# Reading mutations in a minibinder against a DPH4 homolog

The target is a DPH4 homolog from Obtectomera, possibly a single domain of it: MCEDIVDYYEILECDRAASYDELKKNYQRLALLLHPDRNENKQNDEKFLLLQKAWSVLRDPESRKQFDALLVCHDHSNLLLFETLSLSEMTFDETECGYSYPCRCSGLYFLEMSDANPPSVVVDCNECSFSIQVNIPQL

The starting design is a 65-residue minibinder with two helices: NLSKEEILEIIMNTMEQVHIRFMRKVRFAIRHDSKEKAAIKIARYAREYERRMSSLYRAQESILQ

Predicted complex (target, then binder):
């Protein structure tokens, strides 16, 4: 499962398909706006460092390809993750030998006991596209 | 910064999880839905599975170049 990732395209206010020239143009504009010499907000210092990191990664074709691959993995793992909960928050169903949790769409998240493996598992709704992460204690 | 090998491992683990989650949804539908409803759901799940695997294969190919 991919960990949380900072979307550098969002930092540069660009589309993921943006050209080098578009990325550079937005970087230069944002760098002028956020430069420490032009503001007194300490929060902007952190934003400026993050902007520099985003540009350093996306300006280089090889590191951009690597970042894009990681972003794809993250999207498949986390984009529609509705909620994180512990196994104890699910209802055990003796008949089906598994754990259930209601989805906001009126569908169901169902996790078979055999799939409840530490440290966590992602479970999809049986009706819609949402998922949950279930934290499972190690004994 | 991650090595090429580490990125490929992340992609492979993601593919495995996409496959496991797909299989789990199919199993649940077969067990709990009518044959007609299960067939409709499984067709939808298969299209999504193919889409996700296709994008992951493209990411893998990009890294291997």
């Amino acid at each position: 499962m991919c960990e949380d990732i900072v979307d550098y395209y969002e930092i540069l206010e660009c589309d993921r398909a943006a050209s080098y020239d578009e990325l550079k143009k937005n970087y230069q504009r944002l760098a002028l706006l956020l430069h420490p010499d032009r503001n007194e907000n300490k929060q902007n210092d952190e934003k400026f460092l993050l902007l520099q990191k985003a540009w350093s990664v996306l300006r280089d074709p090889e590191s951009r390809k690597q970042f894009d691959a990681l972003l794809v993995c993250h999207d498949h793992s986390n984009l529609l993750l509705f909620e994180t909960l512990s196994l104890s928050e699910m209802t055990f169903d003796e008949t089906e030998c598994g754990y259930s949790y209601p989805c906001r769409c009126s569908g169901l998240y169902f996790l078979e006991m055999s799939d409840a493996n530490p440290p966590s598992v992602v479970v999809d709704c049986n009706e819609c596209s949402f998922s949950i992460q279930v934290n499972i204690p190690q004994l | 910064n991650l090595s090429k090998e580490e990125i490929l491992e992340i992609i492979m683990n993601t593919m495995e999880q996409v496959h496991i989650r797909f299989m789990r949804k199919v199993r649940f539908a077969i067990r709990h839905d009518s044959k007609e409803k299960a067939a409709i759901k499984i067709a939808r799940y298969a299209r999504e599975y193919e889409r996700r695997m296709s994008s992951l294969y493209r990411a893998q190919e990009s890294i291997l170049q």

The site has two parts. A helical stretch of the target offers Ala69, Leu70, Val72, Cys73 and His76, largely for packing. Its strands and loops offer nonpolar Phe110 and Val122 among acidic Glu96, Glu112, Asp115, Asp124 and Glu127.

All structures and binding effects here come from computational prediction, not laboratory measurement. Each mutant is built on and compared with the reference, the best design so far. Mutations are always in the binder, and their contact partners are in the target.

## R31M, A59V and S62P

Problem: Arg31 forms a salt bridge with target Glu112, Ala59 rests on Ala69, and Ser62 grazes Lys65. What do methionine, valine and proline do here?

Solution: Predicted binding is improved, and this mutant becomes the reference. Val59 reaches target Val72 as well as Ala69, Met31 has no lasting partner, and Pro62 still grazes Lys65. Valine's extra nonpolar surface may explain the gain, though its effect is not isolated.

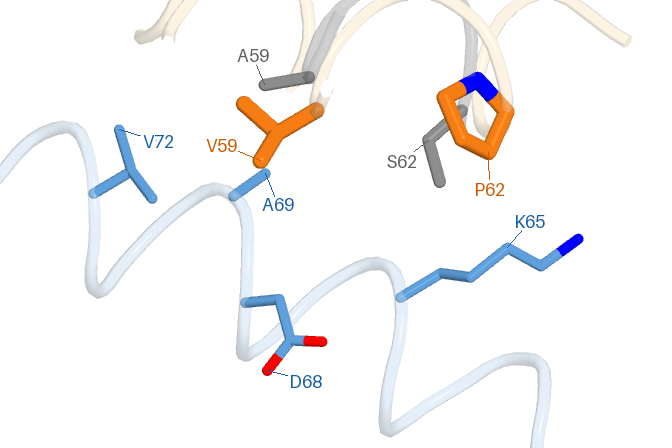
A59V and S62P near target Lys65, Ala69 and Val72, with old side chains gray, new ones orange and target residues blue. Only one of the repeated predictions is pictured each time, with dashes for its possible hydrogen bonds; only those that persist from model to model count as bonds in the text.

## R21I, R24L, R27K and P62E

Problem: Arg21 pairs with target Asp124, Arg24 with Asp115, and Arg27 with Glu112 and Asp115, while Pro62 skims Lys65. How does replacing them turn out?

Solution: The modelled interaction gets much weaker. The binder shifts, Ile21 meets target Leu80 and Phe82, and Leu24 and Lys27 find no steady partners. Losing the salt bridges is the likely cause, and lysine's charge does not preserve them in this setting.

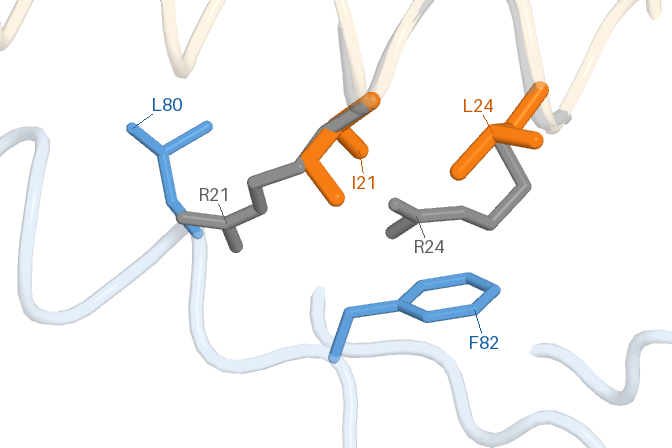
R21I and R24L with target Leu80 and Phe82, the old binder overlaid on the new pose.

## K25H, R52L and S55N

Problem: Lys25 lies against target Asp124, while Arg52 and Ser55 hydrogen-bond to His76. What happens with histidine, leucine and asparagine?

Solution: Predicted binding is sharply reduced. The pose moves, placing His25 on target Ser131. Leu52 and Asn55 still touch target His76, but only the leucine's backbone hydrogen-bonds to it. The lost side-chain bonds may have helped position the binder.

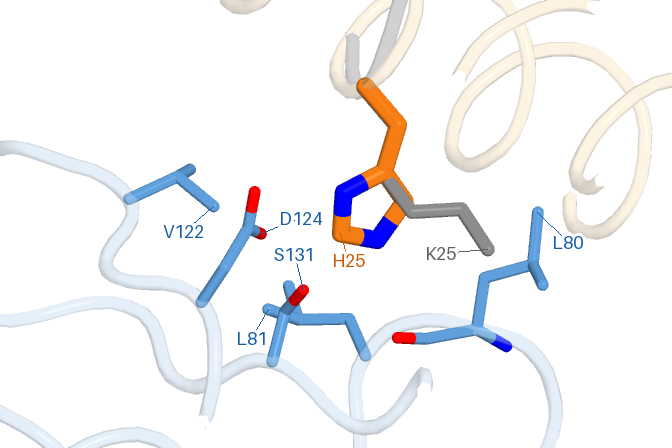
K25H with target Val122, Asp124 and Ser131, the old binder overlaid on the new pose.

## L2A, I11F, T14I and R52L

Problem: Leu2 touches target Leu70, Ile11 covers Ala69 and Cys73, Thr14 meets Cys73 and His76, and Arg52 bonds to His76. How does an entirely nonpolar set fare?

Solution: This mutant is expected to be a weaker binder. In a shifted pose, Phe11 and Ile14 settle on target Leu70, Leu52 moves to Ser77, and Ala2 disengages. The bulkier residues on the first helix may not fit the earlier arrangement.

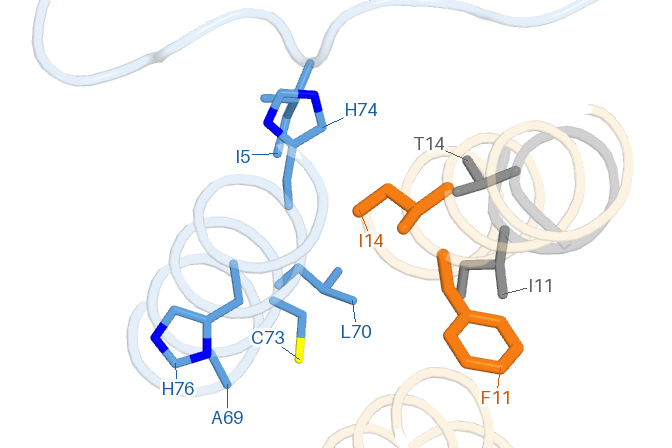
T14I and I11F near target Leu70, Cys73, His74 and His76.

## I7M, I11L, R21I and H32L

Problem: Ile7 contacts target Gln66, and Ile11 contacts Ala69 and Cys73. Arg21 pairs with target Asp124, and His32 hydrogen-bonds to Glu96. What follows from these substitutions?

Solution: The modelled interface deteriorates badly. No reliable pose emerges, so new contacts cannot be read. Isoleucine and leucine cannot reproduce the polar bonds of binder Arg21 and His32, which plausibly contributes.

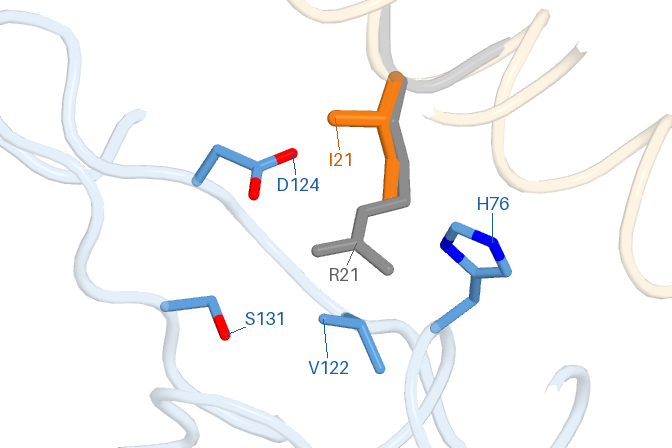
R21I near target His76, Val122 and Asp124, the mutant overlaid on the reference pose.

## I7D, R21G, R44Y and R52H

Problem: Ile7 sits on target Gln66, and Arg21 on Val122 and Asp124. Arg44 bonds to the target's Glu127 backbone, and Arg52 to His76. How does the design respond?

Solution: Predicted binding is greatly reduced, and the binder cannot be placed with confidence. Removing arginines while adding aspartate probably suits this acidic site poorly, and glycine may also loosen the helix.

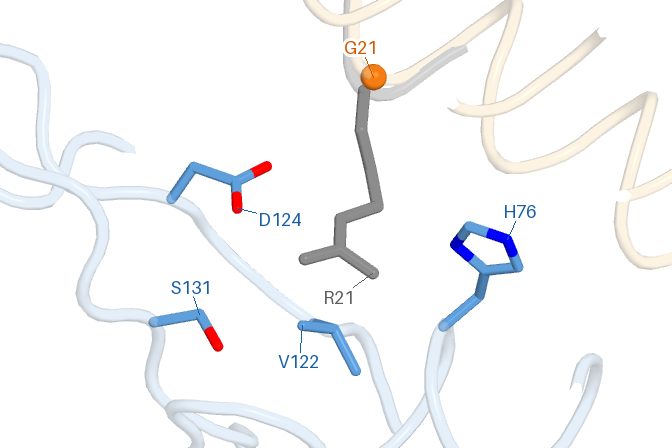
R21G near target His76, Val122 and Asp124, the mutant overlaid on the reference pose.

## Q17E, F28Y, K37E and P62A

Problem: Gln17 has no steady partner, Phe28 lies on target Phe110 and Asn126, Lys37 pairs with Glu127, and Pro62 brushes Lys65. Which way do these mutations move the prediction?

Solution: They are predicted to impair binding. Tyr28 keeps the ring's contacts and Ala62 engages target Lys65, but Glu37 loses the salt bridge and Glu17 makes only glancing contact. Reversing a charge near target Glu127 is a reasonable suspect.

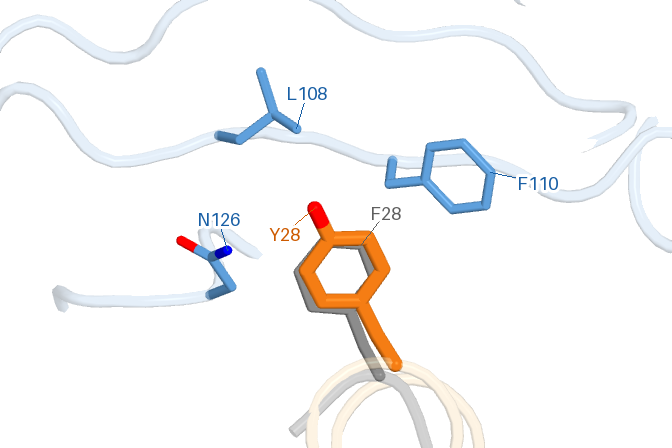
F28Y beside target Leu108, Phe110 and Asn126.

## L2W, I7M, I10F and V59F

Problem: Leu2 touches target Leu70, Ile7 touches Gln66, Ile10 spans Leu70 and Cys73, and Val59 spans Ala69 and Val72. What do aromatic rings and a methionine bring?

Solution: A much weaker binder is expected. Phe10 additionally reaches target Cys2, and Phe59 trades Ala69 for Asp68. However, binder Ile11 and Thr14 both lose target Cys73, suggesting that the large rings hold their neighbors off the surface.

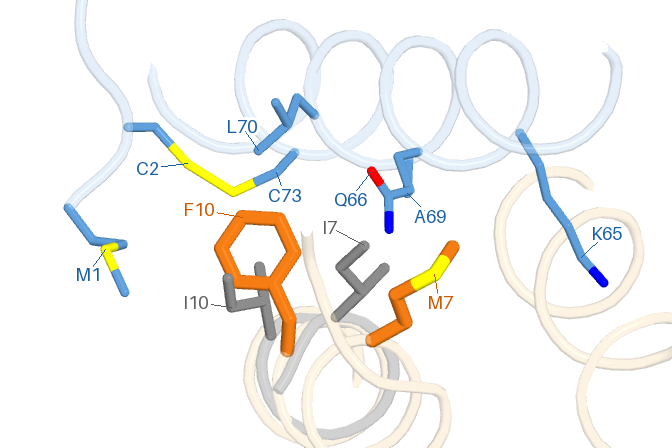
I10F and I7M near target Cys2, Gln66, Leu70 and Cys73.

## R27Y, H32G and I63S

Problem: Arg27 pairs with target Glu112 and Asp115, His32 bonds to Glu96, and Ile63 lightly touches Lys65, Gln66 and Ala69. What is the effect of tyrosine, glycine and serine?

Solution: The modelled interaction gets far weaker, with no dependable pose to inspect. A likely reason is that tyrosine lacks the positive charge, and glycine the side chain, that engaged the target's acids.

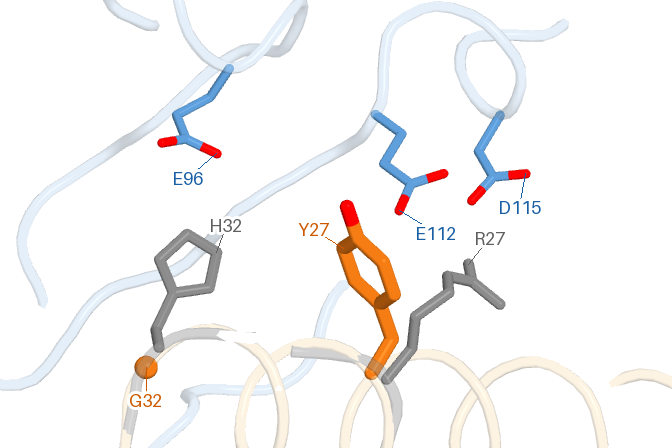
R27Y and H32G near target Glu96, Glu112 and Asp115, the mutant overlaid on the reference pose.

## L2M, I10V and Y45N

Problem: Leu2 and Ile10 share target Leu70, Ile10 also meets Cys73, and Tyr45 hydrogen-bonds to the Asn126 backbone. How does this mutant compare?

Solution: Predicted binding is reduced. Met2 and Val10 keep the same partners, but Asn45 has none, and binder Arg52 loses its bond to target His76. Asparagine is probably too short to reach where tyrosine did.

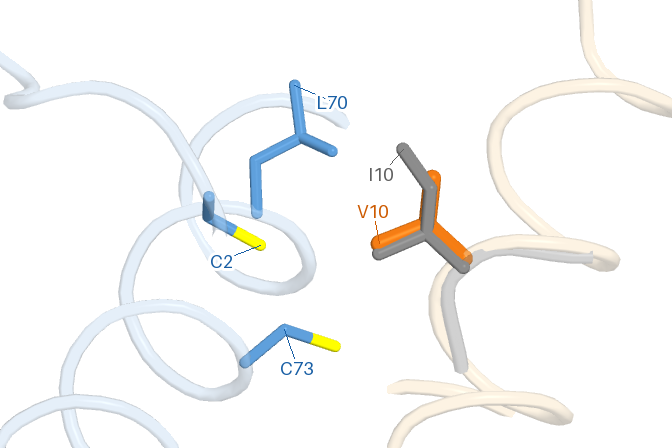
I10V beside target Cys2, Leu70 and Cys73.

## I11Q, F28Y and L56R

Problem: Ile11 rests against target Ala69 and Cys73, Phe28 against Phe110 and Asn126, and Leu56 against His76. What happens when each becomes more polar?

Solution: The modelled interface deteriorates severely, leaving the binder's placement uncertain. Since Tyr28 has already been seen to keep its contacts, suspicion falls on Gln11 and Arg56, whose polar groups would be costly to bury against the target helix.

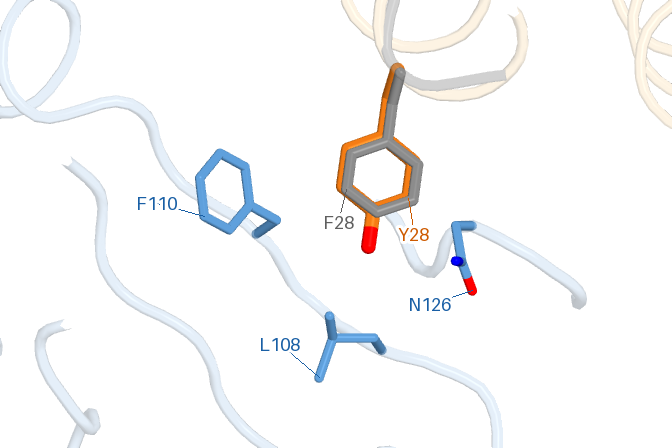
F28Y near target Leu108, Phe110 and Asn126, the mutant overlaid on the reference pose.

## R24F, K25V and F28Y

Problem: Arg24 pairs with target Asp115 and bonds to the Val122 backbone. Lys25 touches target Asp124, and Phe28 touches Phe110 and Asn126. Where do phenylalanine, valine and tyrosine lead?

Solution: They are predicted to impair binding greatly. The binder repositions, with Phe24 on target Val122, Val25 hardly engaged, and Tyr28 on Val121. Nonpolar packing apparently cannot make up for positive charge lost beside the target's aspartates.

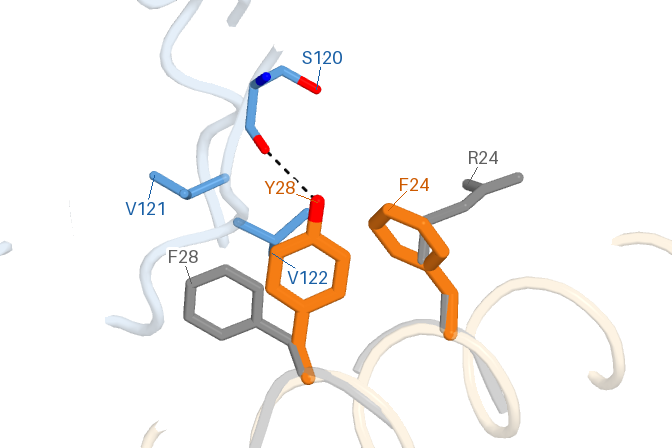
R24F and F28Y with target Ser120, Val121 and Val122, the old binder overlaid on the new pose.

## F28S, H32K, V59F and P62Q

Problem: Phe28 covers target Phe110 and Asn126, His32 bonds to Glu96, Val59 meets Ala69 and Val72, and Pro62 skims Lys65. What does this redistribution of bulk do?

Solution: Predicted binding is strongly reduced, and no trustworthy pose results. Serine may leave target Phe110 uncovered while Phe59 crowds the target helix, but there are no contacts to confirm either idea.

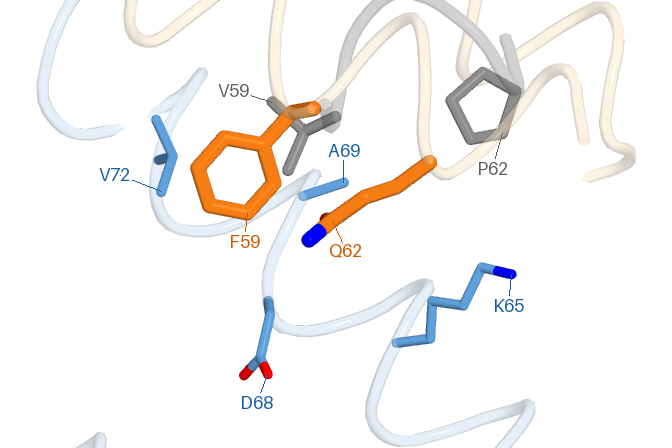
V59F and P62Q near target Lys65, Asp68, Ala69 and Val72.

## I7V, E9Q, F28Y and S55D

Problem: Ile7 touches target Gln66, Glu9 has no regular partner, Phe28 lies on Phe110 and Asn126, and Ser55 bonds to His76. What comes of this combination?

Solution: The modelled interaction gets stronger, and this mutant becomes the reference. Asp55 both bonds to and packs against target His76, Arg52 gains a bond to that residue's backbone, and Leu56 reaches Cys73. Val7 and Tyr28 keep their partners, and Gln9 stays free. A closer fit around target His76 may be responsible, although no single mutation can be credited.

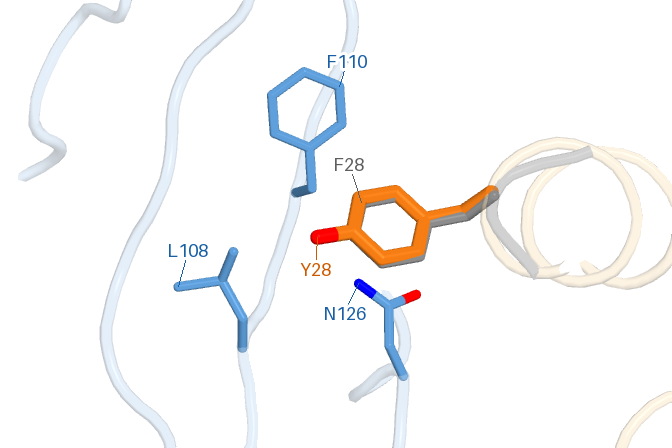
F28Y beside target Leu108, Phe110 and Asn126.

## D33Y, K41R and R52Q

Problem: Asp33 sits near the like charge of target Glu127. Lys41 pairs with that glutamate and bonds to the target's Asn126 backbone, while Arg52 bonds to His76. What is the net effect of changing them?

Solution: This mutant is expected to bind more weakly. Tyr33 hydrogen-bonds to target Asn126 and Glu127, and Arg41 keeps the salt bridge. Yet the hydrogen bonds from binder positions 41 and 52 disappear, as does Lys37's salt bridge, and these losses seem to outweigh the relieved repulsion.

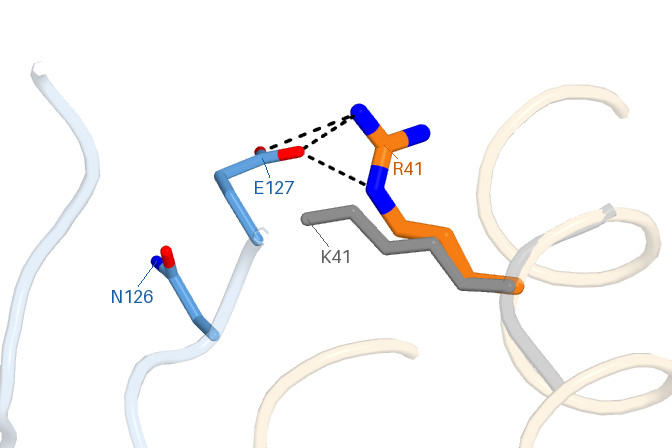
K41R beside target Asn126 and Glu127.

## E16S, D33F, K37E and D55H

Problem: Glu16 makes no steady contact, Asp33 lies near target Glu127, Lys37 pairs with that glutamate, and Asp55 bonds to His76. How do the replacements perform?

Solution: The modelled interface deteriorates. His55 still bonds to target His76 and touches Val72, but Phe33 only brushes Glu127, and Ser16 and Glu37 lack partners. As in the earlier K37E mutant, the missing salt bridge may matter, along with binder Lys41's lost bond to target Asn126.

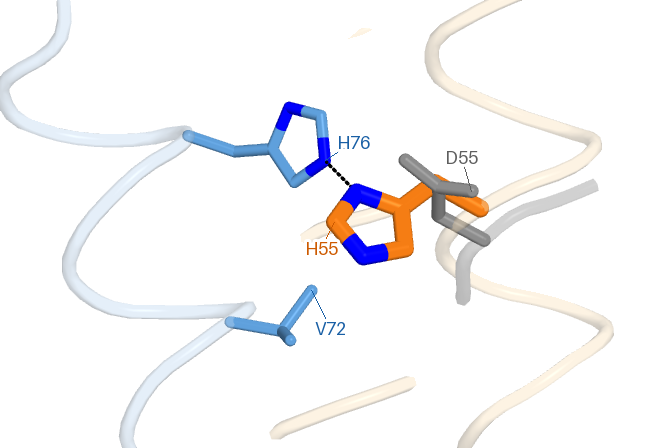
D55H beside target Val72 and His76.

## R21N, R24N, K25R and R44H

Problem: Arg21 and Lys25 meet target Asp124, Arg24 pairs with Asp115, and Arg44 bonds to the Glu127 backbone. What results from a different set of polar residues?

Solution: Predicted binding is reduced. The pose changes: Asn21 meets target Leu80, Asn24 disengages, Arg25 bonds to Ser129 and Ser131, and His44 bonds to Cys128. Binder Arg27 also loses its salt bridges, so the new hydrogen bonds probably fail to repay the lost charge pairing.

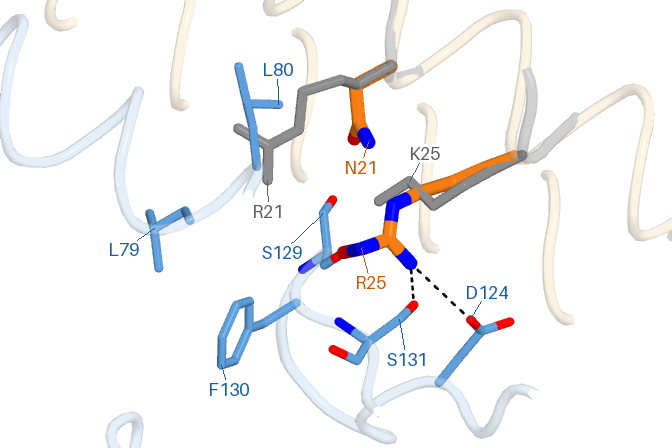
K25R and R21N with target Leu80, Asp124, Ser129 and Ser131, the old binder overlaid on the new pose.

## The resulting design and what the target wants

The best design overall carries R31M, A59V and S62P together with I7V, E9Q, F28Y and S55D. Its interface is modelled with confidence, and it is expected to be a stronger binder than the starting design.

Its sequence is: NLSKEEVLQIIMNTMEQVHIRFMRKVRYAIMHDSKEKAAIKIARYAREYERRMSDLYRVQEPILQ

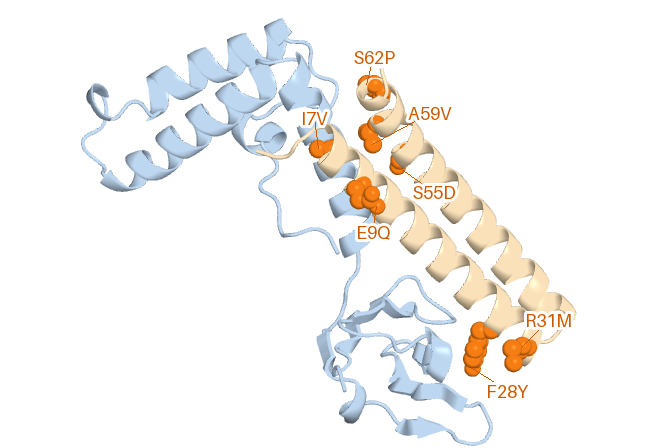
The final complex, with the target pale blue, the binder pale orange and side chains that differ from the start as orange spheres.

Because every mutant combines several changes, lessons about single positions are inferences. Against the target's acidic strands and loops, the predictions favor long, positive side chains: binder Arg21, Arg24 and Arg27 facing target Asp124, Asp115 and Glu112, and binder Lys37 and Lys41 facing target Glu127. Binder Arg31 appears dispensable. They also favor an aromatic ring at binder position 28 over target Phe110, and hydrogen bonding from binder His32, Arg44 and Tyr45.

Along the target helix, the predictions favor moderately sized nonpolar residues such as binder Ile10, Ile11, Leu56 and Val59, with binder Arg52 and Asp55 hydrogen-bonding to target His76. They disfavor large rings or polar groups in that nonpolar patch, charge reversal at binder position 37, and stripping away the arginines at positions 21, 24 and 27.